# A nanobody against the Strongyloidea co-chaperone Tebp

A phenylalanine on a β-strand was the landmark of this site, with a tyrosine and an arginine nearby and charged loops around them. The target was a putative Hsp90 co-chaperone (Tebp) from Strongyloidea, and the binder was a nanobody. All structures and effects on binding came from computation, not from experiment.

Target sequence: MAVRQPPVTWAQRESFLYVTIEIDDVTVEDLTADSSKLHFKGTSHTEVYEATLEFFDEIVGSEMKRTPTNTRVIELNIPKKDAKWWPRLLKEKGKGFRLPSMGRLRKIGA

Starting nanobody: QVQLVESGGGLVQAGGSLRLSCVVSGSIFRNYVMGWYRQAPGKQRELVAAINDFDLTVYVDSVKGRFTISKDNAKKTVYLQMNSLKPEDTADYFCNLEYAFSPEDDVWGQGTQVTVSS

The two are predicted to dock like this:
Amino acid sequence: MAVRQPPVTWAQRESFLYVTIEIDDVTVEDLTADSSKLHFKGTSHTEVYEATLEFFDEIVGSEMKRTPTNTRVIELNIPKKDAKWWPRLLKEKGKGFRLPSMGRLRKIGA
Amino acid sequence: QVQLVESGGGLVQAGGSLRLSCVVSGSIFRNYVMGWYRQAPGKQRELVAAINDFDLTVYVDSVKGRFTISKDNAKKTVYLQMNSLKPEDTADYFCNLEYAFSPEDDVWGQGTQVTVSS
């Protein structure tokens, strides 16, 4: 069974993380978070995807919310435990997924 | 054009309460964060509390248990209920609207002064 690592993009504000798991039309098997990590496992078009994101600093995983109106990709809102700007999403530099630059946000239309 | 209009500041005795309001005029889009910041003379503006469109909230440690941020979507208004006020809470309080994916669209209110006397 080939397990793929999903593309992940993110944005931040001082208080919140916005994390997108860029897998289209996914059936989610696991999407859980604790104080420092998010685990995702799912299947899209017969391909299995799995990732564990170990974040730069603490989060409030019990308050994580998935955007209910977007069925194509997984959009997550995660409160930071301590409100501050992070230099990167993950604790380890250069590990894991293709991520945009820290703090860079994508425009959304008016 | 989006504008934020704050109200509710004033002079209050220590131990007292105030409720700040921030009314948004114009359109609000998804993935927003609204917050209250404060700035005392000679200090940098600091976050006090924030709330997002999923009603998730964050507070700075110095106000936890005393301040409550909330919103009324129908009125496009964000509130800061400030209880057990201390002289250290004296500052200009500013409402902020920002979007996770559009950092250049940050909007600030004019500020409302809160003065807490002994």
């Amino acid at each position: 069974m080939a397990v793929r690592q999903p593309p992940v993009t993110w944005a931040q504000r001082e208080s919140f993380l916005y994390v997108t798991i860029e897998i289209d039309d996914v059936t989610v098997e696991d999407l859980t978070a604790d104080s420092s990590k998010l685990h995702f496992k799912g299947t899209s078009h017969t391909e299995v995807y799995e990732a564990t994101l170990e974040f730069f600093d603490e989060i409030v995983g019990s308050e994580m919310k998935r955007t209910p109106t977007n069925t194509r990709v997984i959009e997550l809102n995660i409160p930071k435990k301590d409100a501050k700007w992070w230099p990167r999403l993950l604790k380890e530099k250069g590990k894991g997924f293709r991520l945009p630059s820290m703090g860079r946000l994508r425009k959304i239309g008016a | 054009q989006v504008q934020l209009v704050e109200s509710g500041g004033g002079l209050v005795q220590a131990g007292g309460s105030l409720r700040l309001s921030c009314v948004v005029s114009g359109s609000i889009f998804r993935n927003y964060v609204m917050g209250w910041y404060r700035q005392a003379p000679g200090k940098q503006r600091e976050l006090v509390a924030a709330i997002n469109d999923f009603d998730l909230t964050v507070y700075v440690d110095s106000v936890k248990g005393r301040f409550t941020i909330s919103k009324d979507n129908a009125k496009k208004t964000v509130y800061l209920q400030m209880n057990s006020l201390k002289p250290e809470d004296t500052a200009d309080y500013f409402c902020n609207l920002e979007y996770a994916f559009s950092p250049e669209d940050d909007v600030w209110g004019q500020g409302t002064q809160v003065t807490v006397s002994s």

Numbering runs sequentially along each chain, not by an antibody scheme. At the start, binder residues V33, N52, L56 and V58 surrounded the target's F16. In CDR3, A100 and F101 lay against the target's Y18, while E98 and D106 formed salt bridges with its R13. Each variant was made from, and compared with, the best design so far, called the reference. All replacements were in the binder.

## 1. F54D

F54D was predicted to impair binding. In CDR2, the phenylalanine had rested against the target's K65, T67, P68 and N77, whereas the variant could not be placed reliably. Aspartate might seem a good partner for a lysine, but this patch probably needed nonpolar cover more than a countercharge.

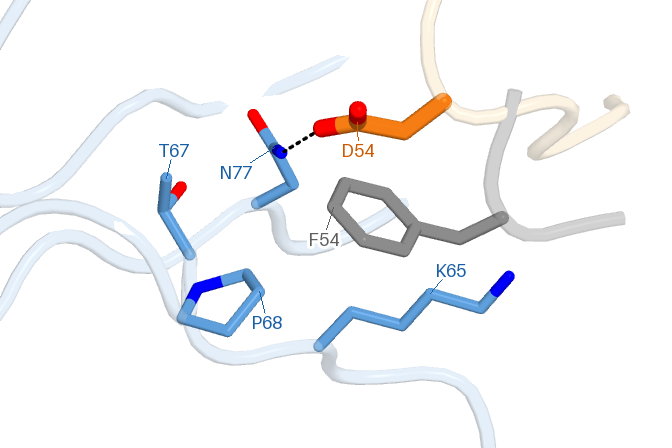
F54D near the target's K65, T67, P68 and N77, with the old side chain gray, the new one orange and target residues blue. The close-ups each come from a single predicted structure, whose polar contacts are dashed; a bond that most other predictions lack is treated as absent in the text.

## 2. I28V/F54L/S102R

With I28V/F54L/S102R, the nanobody was expected to be a much stronger binder, and it became the reference. L54 gave up the target's T67 but still covered K65, P68 and N77, and made a backbone hydrogen bond to K65. Neither V28 in CDR1 nor R102 in CDR3 held a lasting contact. A smaller hydrophobic residue may have let CDR2 settle closer, although the replacements were not tested separately.

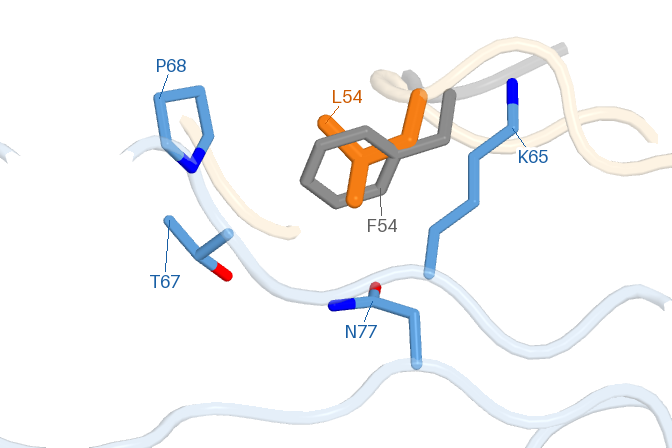
F54L beside the target's K65, T67, P68 and N77.

## 3. R30H/T57W/R102E

R30H/T57W/R102E was predicted to destabilize the complex severely, leaving no dependable binding mode. Histidine, mostly neutral, was a poor substitute for the CDR1 arginine that had paired with the target's E75. Tryptophan added bulk where T57 had only grazed the target's F16, and position 102 reversed its charge. Any of these could have contributed.

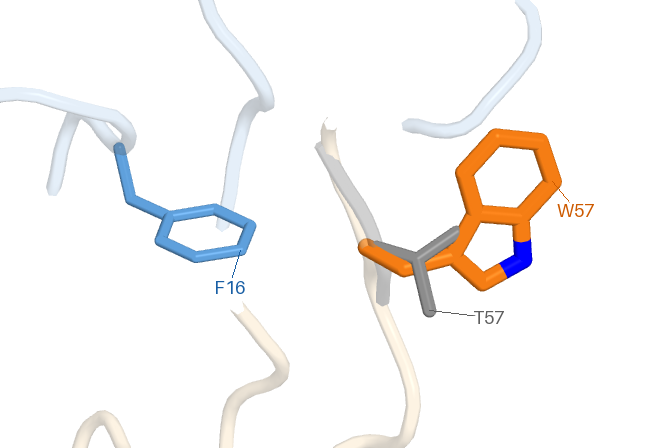
T57W, overlaid on the reference pose, near the target's F16.

## 4. Y99D/F101Q

Y99D/F101Q was expected to be a far weaker binder. In CDR3, Y99 had brushed the target's R13 and F101 had packed against its A11. With both rings exchanged for polar groups, no convincing pose emerged, perhaps because the loop lost both nonpolar surface and internal support.

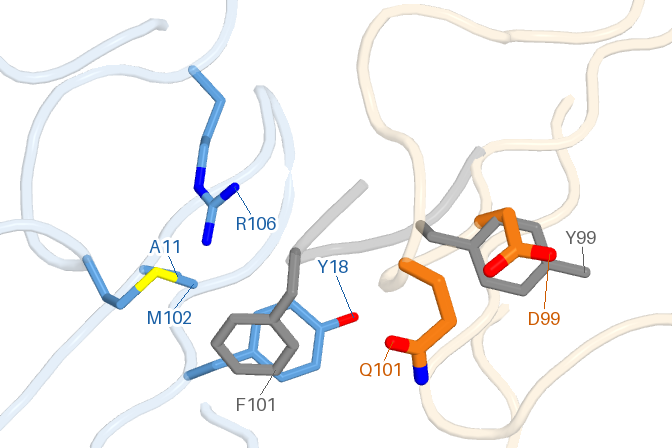
F101Q and Y99D, overlaid on the reference pose, with the target's A11, Y18, M102 and R106.

## 5. A50G

A50G alone was predicted to impair binding greatly. The CDR2 alanine had made only slight contact with the target's S15 and F16, yet without its methyl group the pose became uncertain. Glycine may have loosened the backbone or left a cavity beneath the binding loops.

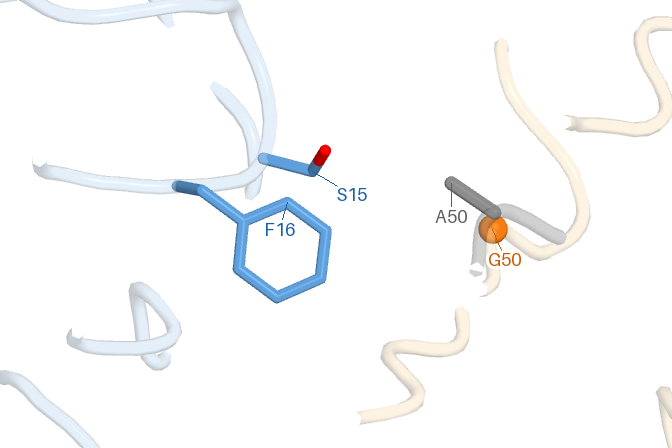
A50G next to the target's S15 and F16.

## 6. Y32F/F101N

A large destabilization of the complex was predicted for Y32F/F101N, which found no settled position on the target. Y32 in CDR1 had skimmed the target's Y18 and lost only a hydroxyl, while F101 lost the ring that met the target's A11. As in variant 4, suspicion fell on a polar residue at 101, without proof.

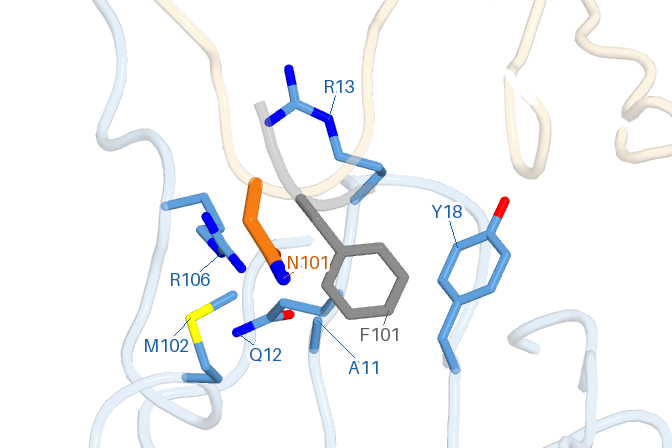
F101N, overlaid on the reference pose, among the target's A11, Q12, R13, Y18, M102 and R106.

## 7. D106Q

D106Q was predicted to improve binding substantially and was carried forward. The CDR3 aspartate had formed a salt bridge with the target's R13, whereas glutamine had no persistent partner, so the contacts did not explain the gain. With the binder's E98 already pairing with that arginine, another acid may have cost more in desolvation or repulsion than it returned.

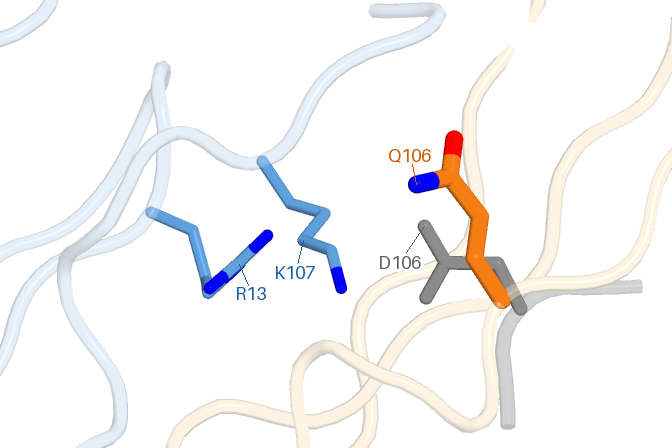
D106Q with the target's R13 and K107.

## 8. Y99N

Y99N was expected to be a weaker binder. Tyrosine and asparagine both made only glancing contact with the target's R13. The ring may therefore have mattered for holding CDR3 in shape.

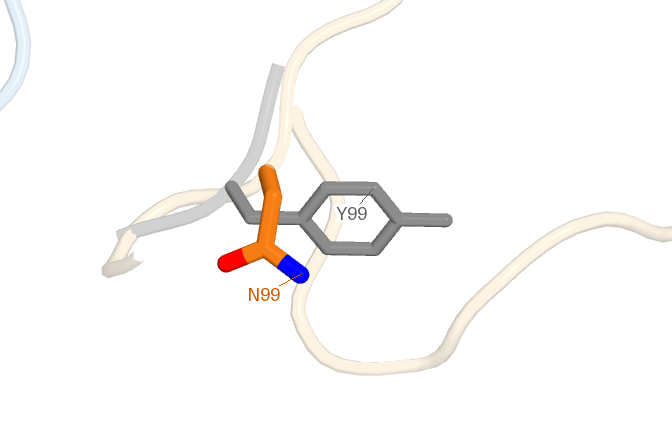
Y99N, with no target residue close enough to be drawn.

## 9. V33I/E104D

V33I/E104D was predicted to stabilize the complex and became the reference. In CDR1, valine had packed only on the target's F16, but isoleucine also reached R13 and Y18. The binder's N52 gained a hydrogen bond to Y18 as well. Position 104 had no regular contact before or after, so better filling by I33 was the likelier cause, though it was not isolated here.

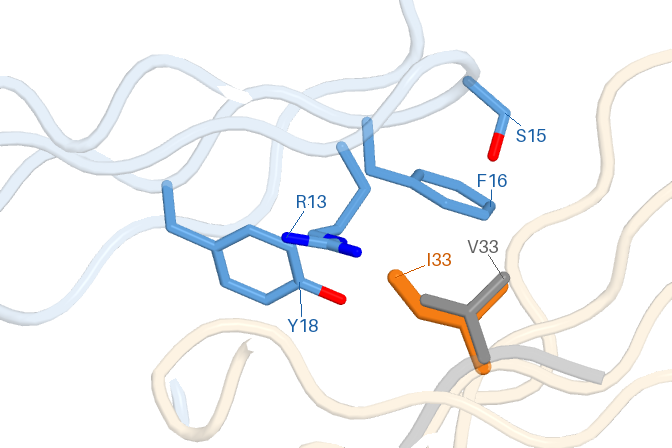
V33I against the target's R13, S15, F16 and Y18.

## 10. L56T/F101M

Binding was predicted to be badly impaired by L56T/F101M. In CDR2, L56 had spanned the target's F16, E63, K65, N77 and P79; threonine retained packing only on F16 and P79, while hydrogen bonding to K65. M101 kept the target's A11 but lost Y18, which F101 had been touching. The binder's N31 now packed on Y18, but N52 no longer bonded to it. The new contacts apparently did not repay the lost coverage.

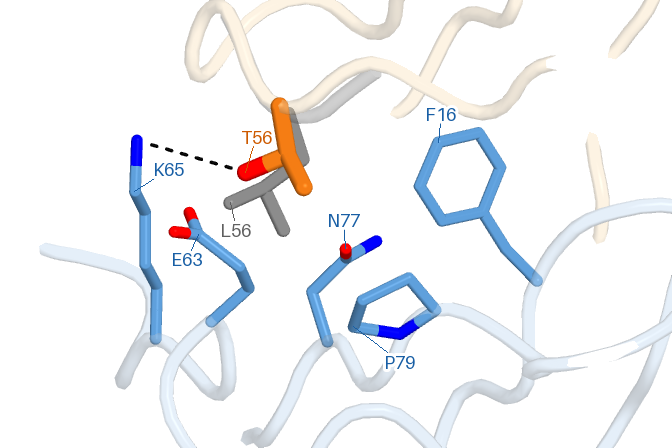
L56T among the target's F16, E63, K65, N77 and P79.

## 11. A100P

A100P was predicted to leave binding essentially unchanged and was not kept. Proline packed on the target's Y18 as alanine had, and both it and the binder's Y99 gained backbone hydrogen bonds to the target's R13. This CDR3 position seemed to tolerate a rigid residue, but the added bonds brought no net benefit.

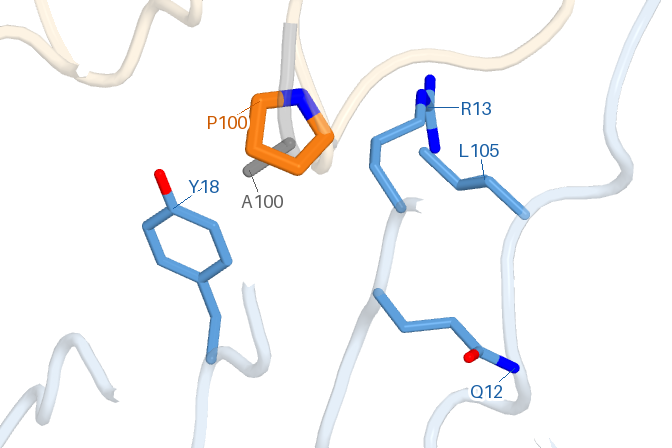
A100P near the target's Q12, R13, Y18 and L105.

## 12. N31G/I33V/R102S

N31G/I33V/R102S was expected to be a much weaker binder. Valine at 33 again reached only the target's F16, and the bond from the binder's N52 to the target's Y18 disappeared. G31 lost light contacts with the target's T67 and E75. Although S102 bonded to the target's R104 and A100 packed on its R13, neither appeared to compensate. The result fitted a role for I33 without singling it out.

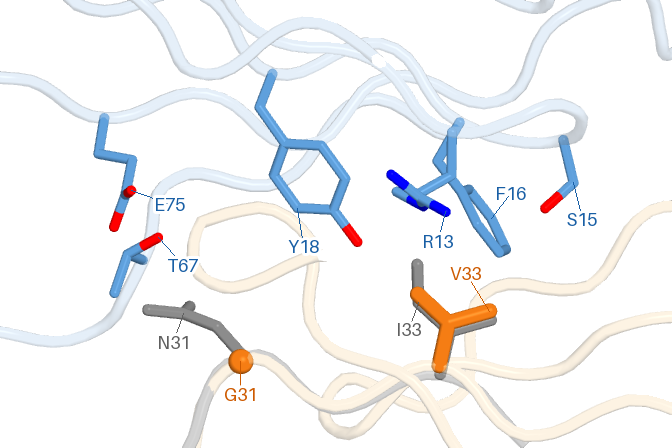
I33V and N31G with the target's R13, S15, F16, Y18, T67 and E75.

## 13. R30G/I33L/P103L

R30G/I33L/P103L was predicted to destabilize the complex. Glycine removed the salt bridge to the target's E75. L33 still met the target's R13 and F16, but it lost Y18, as did the hydrogen bond from N52. Several contacts appeared in return: L103 packed on the target's L105, N31 bonded to its E75, and Y99 and R102 made backbone hydrogen bonds to its R13.

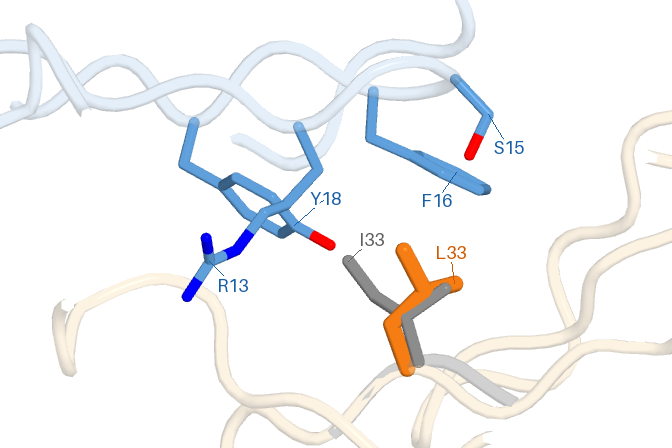
I33L beside the target's R13, S15, F16 and Y18.

## 14. Y99E

For Y99E, the prediction was sharply impaired binding. Glutamate did not engage the target's R13, which tyrosine had brushed. Instead the pose shifted, and the binder's R30, N52 and L54 lost their contacts with the target's E75, Y18 and P68, respectively. Together with Y99N, this suggested a structural role for the tyrosine.

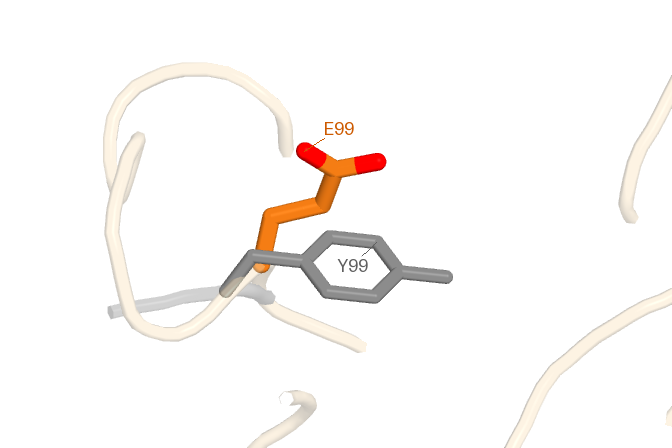
Y99E, with the old binder overlaid on the new pose and no target residue close enough to be drawn.

## 15. A50S/L54K/F101H

A50S/L54K/F101H was predicted to destabilize the complex greatly, and no trustworthy pose remained. Serine added polarity near the target's F16, lysine put a positive charge beside its K65, and histidine offered a more polar ring to its A11 and Y18. Each replacement plausibly disturbed nonpolar packing, but their shares could not be separated.

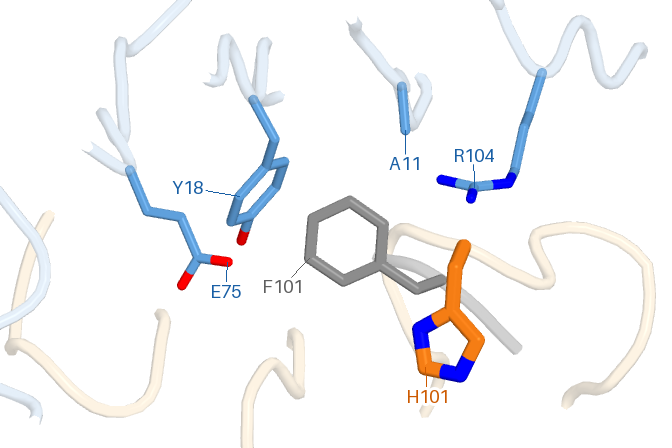
F101H, overlaid on the reference pose, with the target's A11, Y18, E75 and R104.

## 16. I33L

I33L by itself was expected to give a far weaker binder. As in variant 13, leucine kept the target's R13 and F16 but missed Y18, and the binder's N52 lost its bond to that tyrosine. A backbone hydrogen bond from Y99 to the target's R13 did not make up for this. Since leucine and isoleucine are isomers, the position seemed to select for shape as well as size. The milder loss in variant 13 hinted that its other replacements had partly compensated.

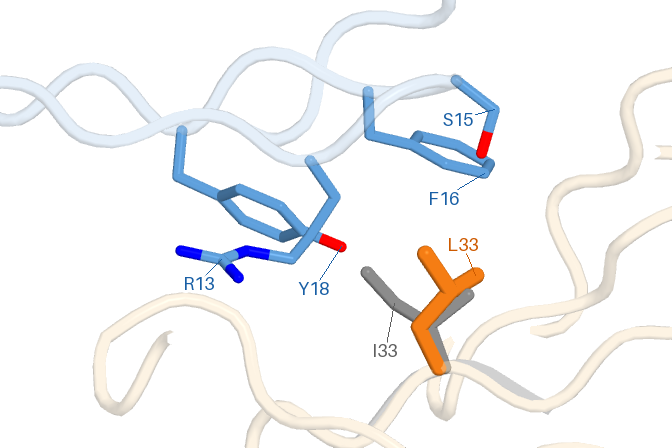
I33L, with the old binder overlaid on the new pose, near the target's R13, S15, F16 and Y18.

## 17. I51L/E98T/Q106A

I51L/E98T/Q106A was predicted to impair binding. T98 still packed on the target's R13, but offered a hydrogen bond where glutamate had formed a salt bridge. Position 51 remained marginal to the target's F16, and 106 still had no stable partner. Loss of the charge pair was the most visible explanation, though not an isolated one.

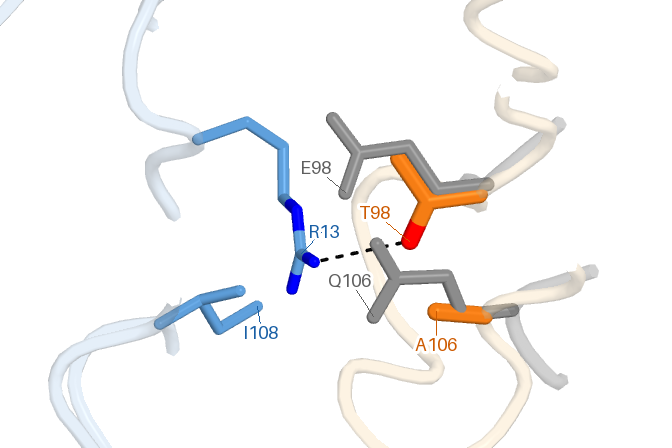
E98T and Q106A with the target's R13 and I108.

## 18. N52F

N52F was expected to be a dramatically weaker binder, with no well-defined pose. The CDR2 asparagine had packed on the target's F16 while hydrogen bonding to its Y18 and N77. Phenylalanine could not supply those side-chain bonds and was probably too large for the space.

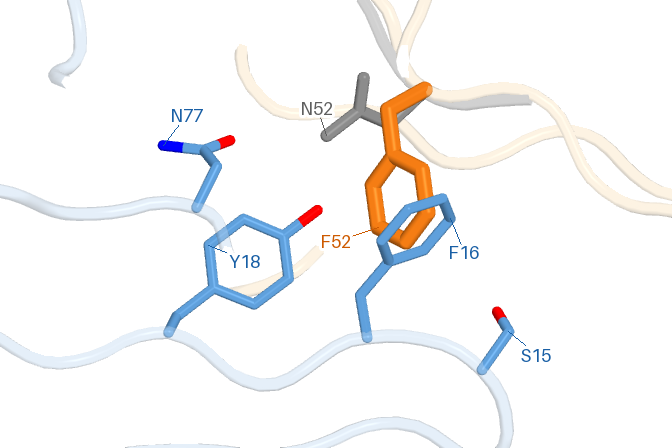
N52F, overlaid on the reference pose, among the target's S15, F16, Y18 and N77.

## What the target wanted

The best design was variant 9, carrying I28V/V33I/F54L/S102R/E104D/D106Q. It was expected to be a much stronger binder than the starting nanobody, and its interface was modelled with confidence.

Final nanobody: QVQLVESGGGLVQAGGSLRLSCVVSGSVFRNYIMGWYRQAPGKQRELVAAINDLDLTVYVDSVKGRFTISKDNAKKTVYLQMNSLKPEDTADYFCNLEYAFRPDDQVWGQGTQVTVSS

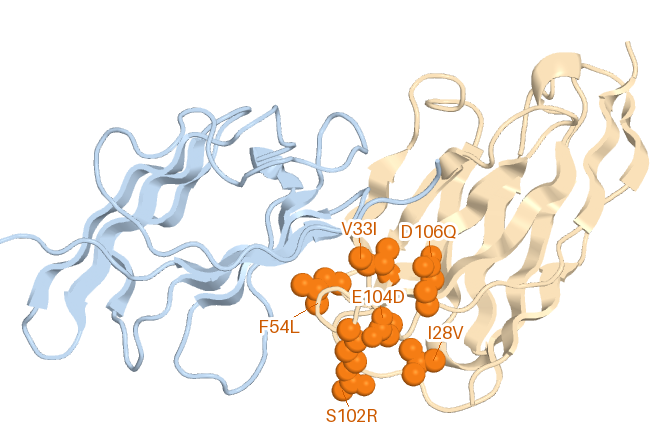
The final complex, with the target pale blue, the binder pale orange and side chains that differ from the start as orange spheres.

The predictions favored a close fit around the target's F16 and Y18. On the binder, that meant isoleucine at 33, a compact hydrogen-bonding asparagine at 52, and nonpolar cover from L56 and V58. Leucine at 54 suited the target's K65 and P68, while a small residue at 100 and phenylalanine at 101 covered its Y18 and A11. Salt bridges flanked this core, from the binder's R30 to the target's E75 and from E98 to R13, although the evidence for these and for positions 56 and 101 came from combined replacements.

The predictions argued against aspartate at 54 or 106, leucine at 33, and a bulky ring at 52. They also favored keeping A50 and Y99, even though both hardly met the target. The binder's framework D61 lay near the target's D82, a like-charge pairing that went untested. Overall, well-shaped packing and an intact bond from the binder's N52 to the target's Y18 were favored over simply adding polar contacts.